The surface this binder covers runs across two helices and the neighbouring strands of a luciferase family protein from Pedobacter. Leucines and isoleucines supply its hydrophobic patches, and one helix displays a row of acidic side chains. The binder is a two-helix miniprotein of 64 residues. Every structure and binding outcome here comes from computer models of the pair, not from measurement.

The target's sequence is: MLALVYDSLLKLHLIVFQPEKLNWFDELEEEISKWEGTTIQLHKFGGTQFNFQHKELGHLHSNGVLDILFNRKLKAELIADGRASEHHVFIKSGWVSFQIKAHADVKKALELMQLAYQRTHK

The starting binder's sequence is: DIAYFIARMTYRLAKLLAQLAQIVEYLSEDEDIRKRAREMIKRLEEIANENLKLMIEYREERRQ

Backbone model:
């Protein structure tokens, strides 16, 4: 509940004071939605959850953290390559985190999501 | 490109309203209110997904 309230307040802050960050998120969300079988839903701790055929691919919080699910082997490779970081809560899982801090990070985030998408529909 | 802009703003608004309704669900002790909030969230998620599709369709129409 605290995480949801915090994300909601941050989203309101972005609307008023930093709308350019919302443009970055919209761009990412719109591009992912072009992929067959994808939908969005509200993430239970705030933000946008991306699904493929009712299975979660990942979710984006209003602070710009994109959490993405991989198998442990690919997670280790992505972390070793510096493309993503370990999820500080779910360390023994396939979850990784990527911070969107600039418009250029949208392309990198999209590449990570494409990789997750390609793996889930096999 | 007014149609695309309206669809994008509707998408943002639907997500915001769904998130606020989730807060109502968490805070309410009345099960009827909680149920109505869950139903509202579902409808707002449907609206968000529909407007996301409209954004794509309007952008594709511009390219032609």
């Amino acid at each position: 509940m605290l995480a949801l309230v915090y994300d909601s307040l941050l989203k309101l802050h972005l609307i008023v004071f930093q709308p350019e960050k919302l443009n970055w998120f919209d761009e990412l969300e719109e591009e992912i939605s072009k992929w067959e079988g994808t939908t969005i839903q509200l993430h239970k701790f705030g933000g946008t959850q991306f699904n493929f055929q009712h299975k979660e691919l990942g979710h984006l919080h209003s602070n710009g953290v994109l959490d993405i699910l991989f198998n442990r082997k690919l997670k280790a490779e992505l972390i070793a390559d510096g493309r993503a970081s370990e999820h500080h809560v779910f360390i023994k899982s396939g979850w990784v985190s990527f911070q969107i801090k600039a418009h250029a990070d949208v392309k990198k985030a999209l590449e990570l999501m494409q990789l997750a998408y390609q793996r889930t529909h096999k | 490109d007014i149609a695309y802009f309206i669809a994008r703003m509707t998408y943002r608004l639907a997500k915001l309203l769904a998130q606020l309704a989730q807060i109502v669900e968490y805070l309410s002790e009345d099960e009827d209110i909680r149920k109505r909030a869950r139903e509202m969230i579902k409808r707002l998620e449907e609206i968000a997904n529909e407007n996301l599709k409209l954004m794509i369709e309007y952008r594709e129409e511009r390219r032609q």

Each candidate is built on the current lead, the best design so far, and compared with it. Substitutions always refer to the binder.

We begin with Y11T + Q22L + R59K. Binder Tyr11 hydrogen-bonds to target Glu29 and rests on Ile40, Gln22 lies against target Leu4 and Leu42, and Arg59 forms a salt bridge with target Glu30. Introduced together, these substitutions are a predicted setback for binding. Leu22 keeps both leucine contacts and adds target Lys44, but Thr11 and Lys59 only graze their glutamates. Weaker pairing with the acidic row may be the cost.

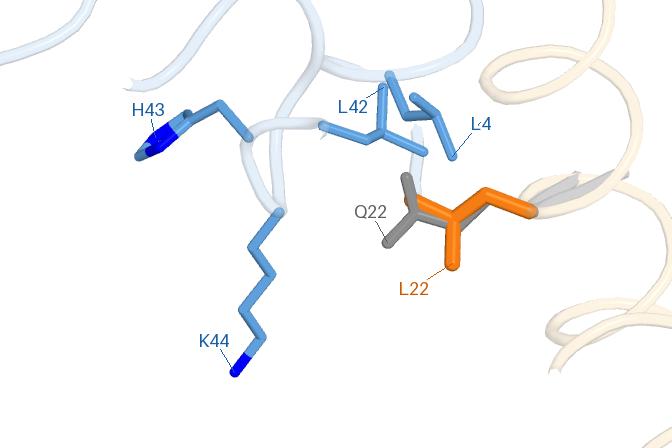
Q22L beside target Leu4, Leu42 and Lys44, with the old side chain in gray, the new one in orange and target residues in blue. Dashes in these pictures mark polar contacts in a single prediction; the text goes by what most predictions agree on, which may be fewer bonds.

Next is Y4A + K15R + L27F. Binder Tyr4 hydrogen-bonds to target Glu30, Lys15 links target Glu29, Ile40 and Thr48, and Leu27 touches target Met1. For binding to the target, the combination is predicted to be detrimental. Ala4 and Phe27 make no lasting contact, and Arg15 holds only Thr48. Arginine preserves the charge but not the salt bridge to Glu29, though any of these losses could matter.

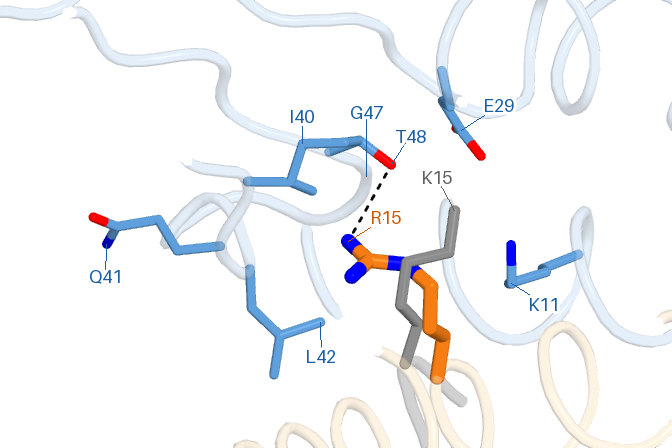
K15R near target Glu29, Ile40 and Thr48.

Now consider R8L + L16V + Q19G. Binder Arg8 pairs with target Asp26, and Leu16 sits against target Lys11 and Leu12. Gln19 hydrogen-bonds to target Asp7, Ser8, Lys11 and the Gly47 backbone. With these substitutions in place, the binder underperforms the current lead in the models. Val16 keeps its neighbours, but Leu8 cannot make a salt bridge, and glycine has no side chain to sustain the network. The lost polar bonds are a plausible cause, as is glycine's tendency to loosen helices.

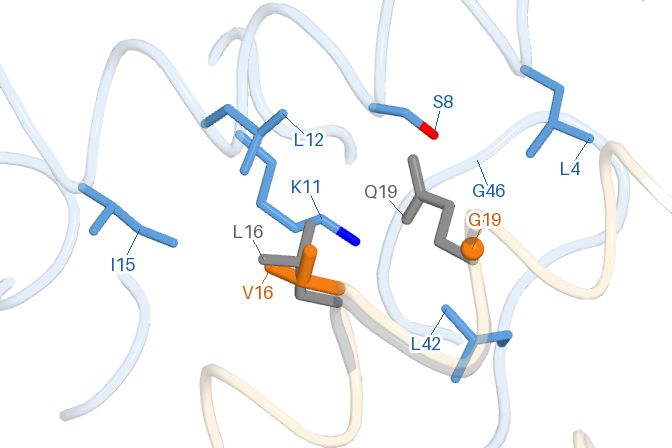
Q19G and L16V facing target Ser8, Lys11, Leu12 and Leu42.

Y11T + I56V changes binder Tyr11, the partner of target Glu29 and Ile40, along with Ile56, which lies on target Ser33 and Lys34. This variant is expected to bind more weakly. Thr11 has no steady contact, and Val56 retains only Lys34. Both side chains are shorter, so lost reach is a likely explanation, but this pair cannot tell us where it counts.

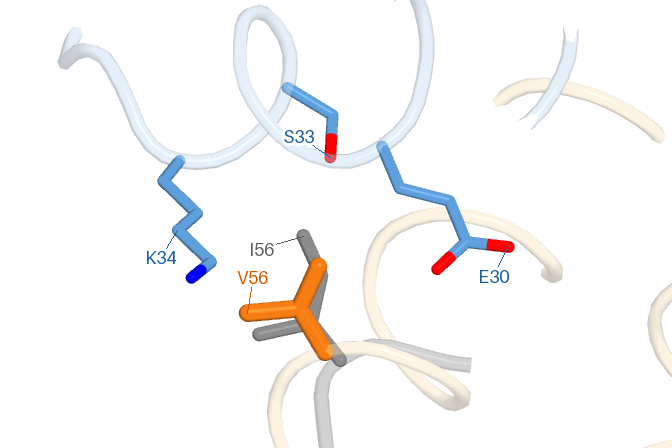
I56V beside target Glu30, Ser33 and Lys34.

In R12K + E45I + R59E, binder Arg12 starts out touching target Leu22, Asn23 and Asp26. Glu45 bonds to the backbone of target Leu42, and Arg59 pairs with target Glu30. The models count this set as a setback. Lys12 keeps only Asp26, and Ile45 trades a hydrogen bond for hydrophobic contact. Glu59 finds target Lys34 but brings negative charge close to Glu30, so repulsion may compound the losses.

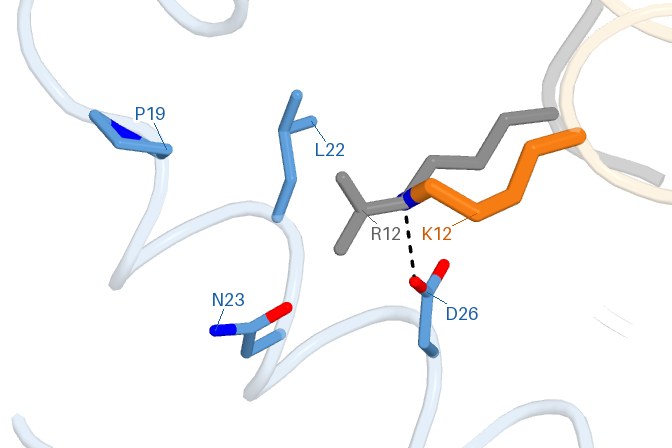
R12K near target Leu22, Asn23 and Asp26.

R8F alone replaces the binder arginine that lies against target Asp26 and pairs with its charge. The predicted effect on binding is detrimental. Phe8 still touches Asp26, but the salt bridge is gone. A carboxylate pressed against a nonpolar ring gets little in return for the water it sheds, which suggests that this position needs a polar partner.

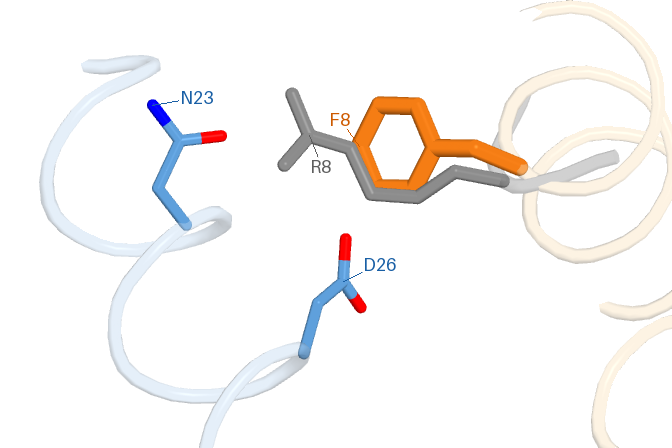
R8F next to target Asn23 and Asp26.

Y26A removes the binder ring that covers target Met1 and Leu4. With it in place, the binder is predicted to outperform the current lead. Ala26 touches only Met1, yet binder Ala18 and Glu45 now meet target Leu42, and Gln22 bonds to the backbone of target His43. Although some other contacts fade, losing the ring may let the helix settle closer to the strand. This becomes the current lead.

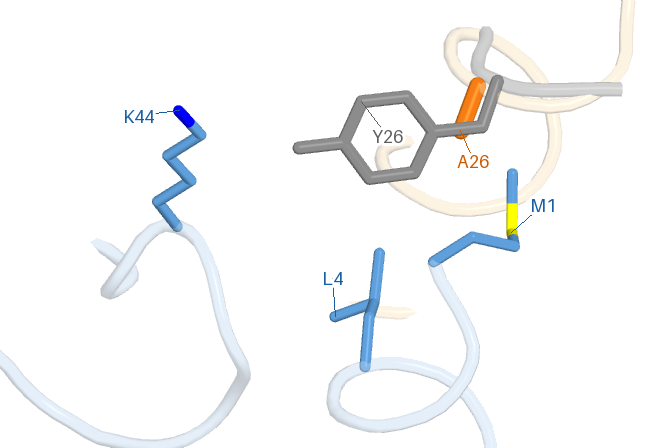
Y26A near target Met1, Leu4 and Lys44.

E29S alters a binder loop residue that has no regular contact with the target. The variant is computed to be about as effective a binder as the current lead. Ser29 stays out of the interface too, which probably explains the indifference. We keep the glutamate.

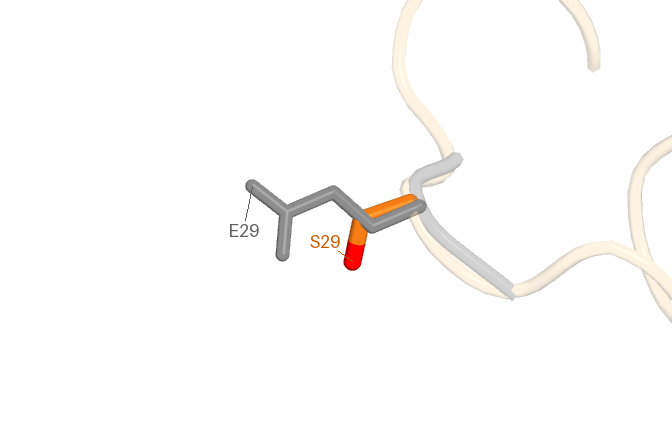
E29S, with no target residue close enough to be drawn.

Then comes Q19E + I56Q + R59I. Binder Gln19 bonds to target Asp7, Ser8 and Lys11, Ile56 rests on target Ser33 and Lys34, and Arg59 pairs with target Glu30. Together they are a major predicted setback. Glu19 gains a salt bridge to Lys11 but sits beside the like-charged Asp7. Gln56 keeps only Lys34, and Ile59 scarcely reaches Glu30. The new ion pair apparently cannot offset the repulsion and lost contacts.

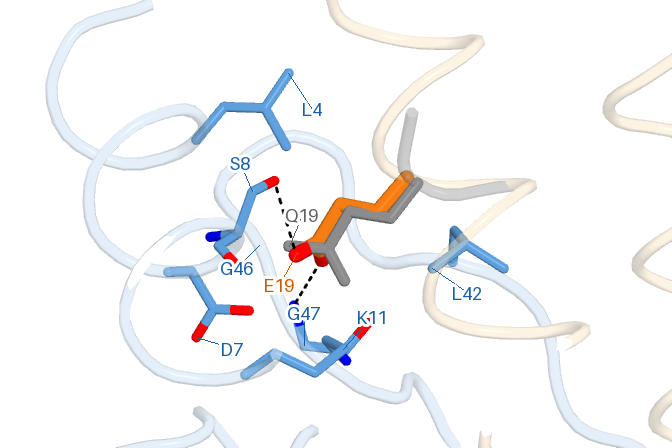
Q19E among target Asp7, Ser8, Lys11 and Gly47.

F5E + L27A + I56V involves binder Phe5, which is clear of the interface, Leu27 on target Met1, and Ile56 on target Ser33 and Lys34. For binding, the set is predicted to be beneficial. Glu5 remains clear, Ala27 just brushes Met1, and Val56 holds Lys34. Elsewhere, binder Arg8 bonds to target Asn23, and Ile23 regains target Val5. These small shifts do not clearly explain the gain or single out a substitution. All three go into the current lead.

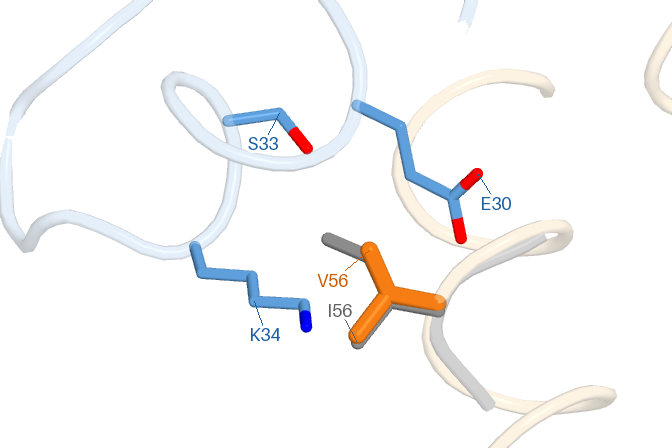
I56V alongside target Glu30, Ser33 and Lys34.

K15P + Q19K changes binder Lys15, which links target Glu29, Ile40 and Thr48, and Gln19, at the centre of the network around target Asp7, Ser8 and Lys11. In the models this binder falls far short of the current lead, and it cannot be placed reliably on the target. We can only speculate that proline distorts the helix, or that lysine meets repulsion from target Lys11.

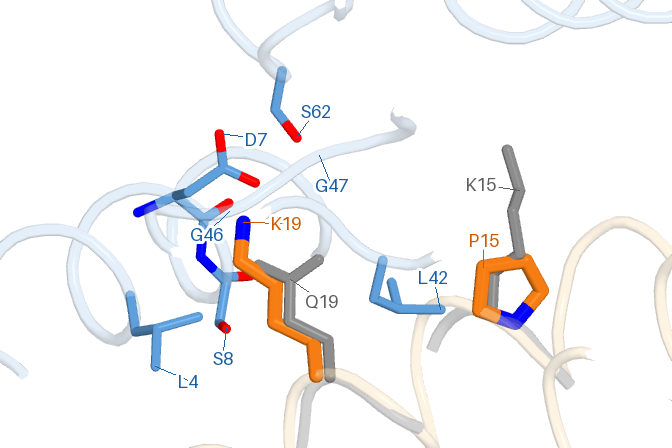
Q19K and K15P, laid onto the earlier design's pose, near target Asp7, Ser8, Leu42 and Gly47.

Take L16V + E45K + V56T. Binder Leu16 touches target Leu12, Glu45 contacts target Gln41 and bonds to the Leu42 backbone, and Val56 lies on target Lys34. The variant is predicted to be a much weaker binder. Val16 gains neighbours, but Lys45 loses the backbone bond, Thr56 makes only glancing contact, and binder Tyr11 and Lys15 leave target Ile40. A looser hold on the strand may be responsible.

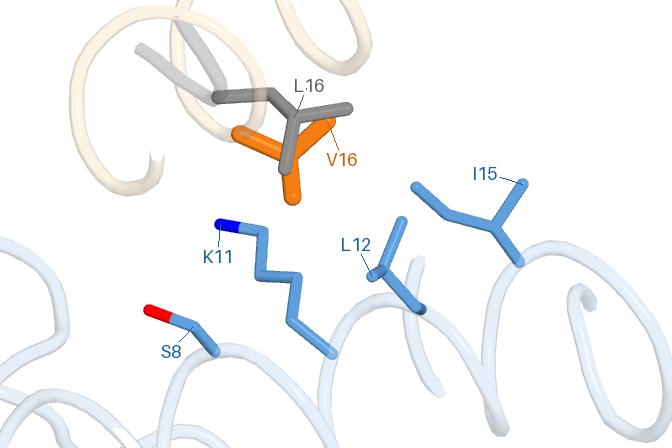
L16V facing target Ser8, Lys11, Leu12 and Ile15.

R12Y + N49V + L52H replaces binder Arg12, paired with target Asp26, Asn49, bonded to the target Ile40 backbone, and Leu52, nestled among target Glu30, Ser33 and Ile40. The computed result is a severe setback. Tyr12 hydrogen-bonds to Asp26 without a charge to match it, and Val49 cannot keep the backbone bond. His52 bonds to Ser33 but brings a polar ring against Ile40. Each could plausibly contribute.

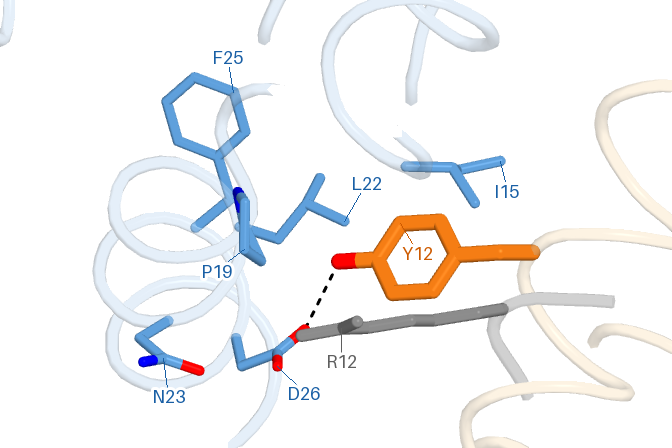
R12Y near target Ile15, Leu22, Asn23 and Asp26.

Here is Y11T by itself, replacing the binder tyrosine that spans target Glu29 and Ile40. It is predicted to be detrimental. Thr11 maintains no contact: it has a hydroxyl, but evidently lacks the reach to deliver it. This substitution may therefore account for part of the decline in both earlier candidates that contained it.

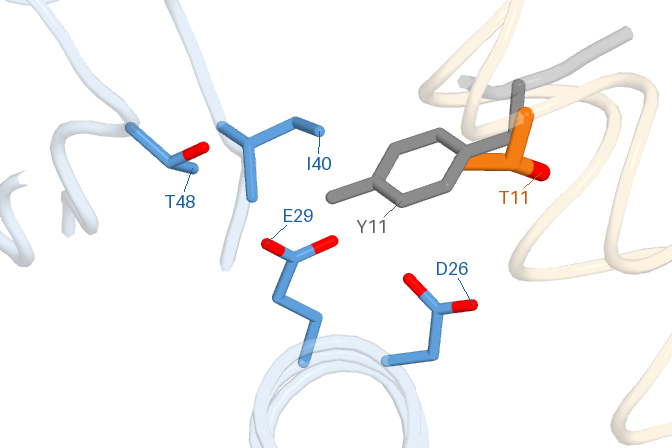
Y11T near target Asp26, Glu29, Ile40 and Thr48.

Y4H swaps the binder tyrosine that leans on target Glu30 and hydrogen-bonds to it. With histidine there, the binder is expected to underperform the current lead. His4 hardly meets Glu30, while the other contacts hold. A polar ring alone seems insufficient without tyrosine's length.

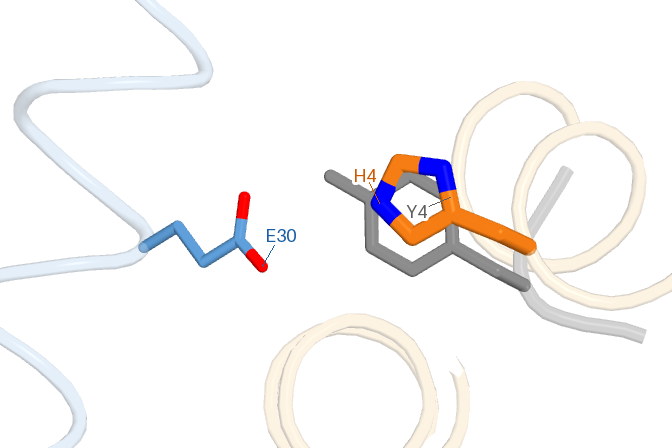
Y4H beside target Glu30.

A26L enlarges the binder alanine next to target Met1. The variant is predicted to bind about as well as the current lead. Leu26 also touches Met1, and gains along the target's first helix come with losses along its strand. Since leucine is tolerated, the earlier benefit probably came from removing tyrosine rather than from a strict need for a tiny residue. Alanine stays.

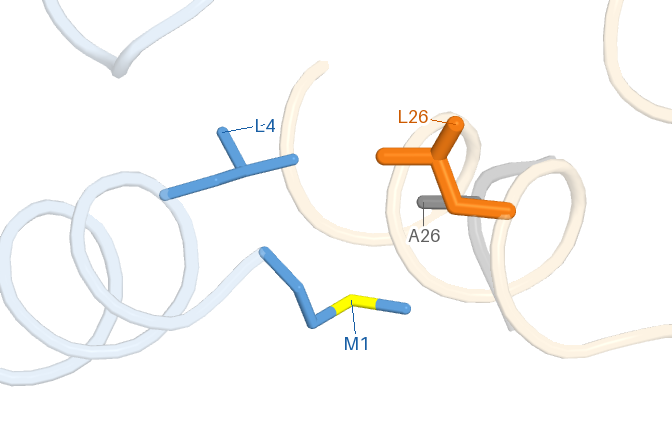
A26L near target Met1 and Leu4.

L52Y changes the binder leucine set among target Glu30, Ser33 and Ile40. Introduced into this binder, it is a large predicted setback, and no dependable bound arrangement emerges. Tyrosine may be too large and rigid for this space between helix and strand. The earlier candidate with histidine here is consistent with a poor fit for rings, though it carried other substitutions.

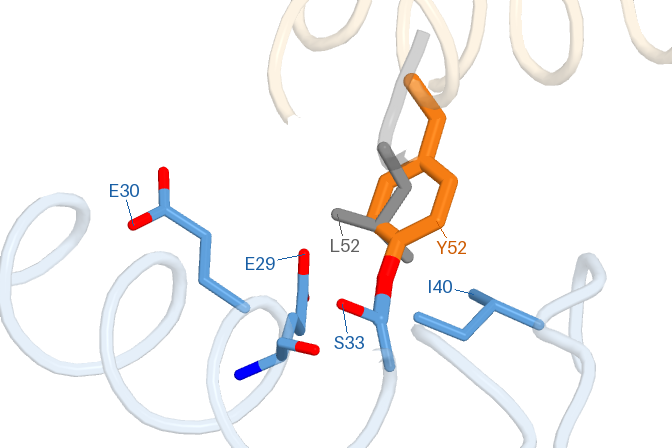
L52Y among target Glu29, Glu30, Ser33 and Ile40.

R8Q + R59K alters binder Arg8, which engages target Asn23 and Asp26, and Arg59, the salt-bridge partner of target Glu30. For binding to the target, the pair is predicted to be beneficial. Gln8 hydrogen-bonds to both Asn23 and Asp26, as leucine and phenylalanine could not. Lys59 keeps the salt bridge and now lies against Glu30, unlike in our first candidate. A closer fit to the acidic helix may explain the gain, though we cannot divide the credit. Both substitutions enter the current lead.

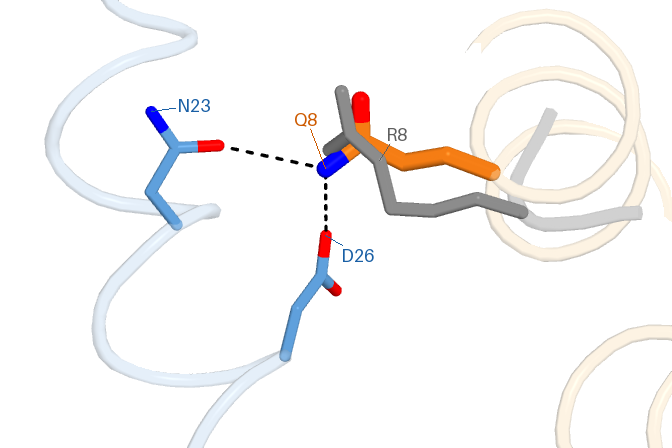
R8Q next to target Asn23 and Asp26.

Y11R + K59Y replaces binder Tyr11, bonded to target Glu29, and Lys59, paired with target Glu30. With these in place, the binder is predicted to underperform the current lead. Arg11 forms salt bridges with target Asp26 and Glu29, while Tyr59 loses touch with the target. The added charge pairs seemingly fail to make up for the tyrosine packing and the Glu30 bridge they come at the expense of.

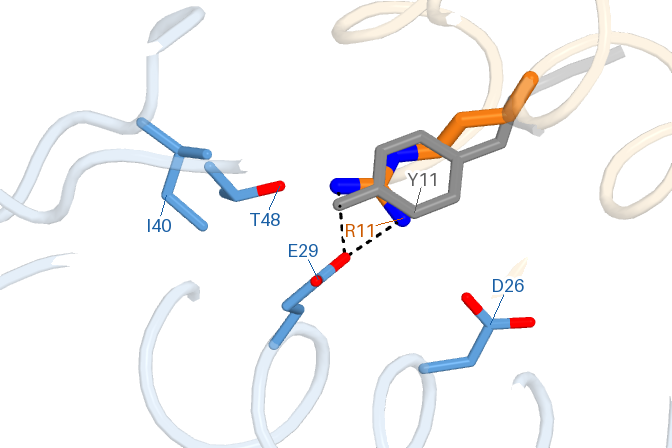
Y11R near target Asp26, Glu29, Ile40 and Thr48.

The best design overall carries F5E + R8Q + Y26A + L27A + I56V + R59K. It is predicted to bind far better than the starting design, with a confidently modelled interface.

Its sequence is: DIAYEIAQMTYRLAKLLAQLAQIVEAASEDEDIRKRAREMIKRLEEIANENLKLMVEYKEERRQ

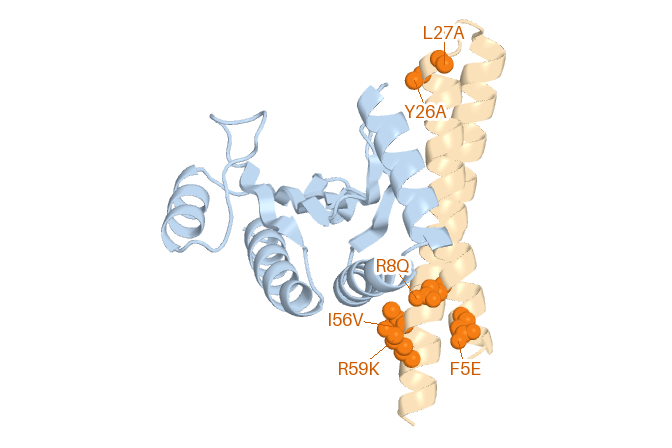
The final complex, with the target in pale blue, the binder in pale orange and the side chains that differ from the start as orange spheres.

So what does this target want? Along its acidic helix, the predictions favor polar side chains with the right reach: binder Tyr4 and Lys59 for target Glu30, Tyr11 and Lys15 for target Glu29, and Gln8 and Arg12 for target Asn23 and Asp26. Around target Asp7, Ser8 and Lys11, they favor a neutral hydrogen-bonding residue, binder Gln19. Binder Glu45 and Asn49 hold the target strand's backbone, while Leu16, Ile23 and Leu52 supply aliphatic packing. Near target Met1, alanine or leucine suits binder position 26.

The clearest things to avoid in the binder, according to single substitutions, are shortening Tyr4 or Tyr11, phenylalanine at position 8, and tyrosine at 26 or 52. The combined substitutions argue more tentatively against proline at 15, glycine or a charge at 19, and giving up the positive charge at 12 or 59.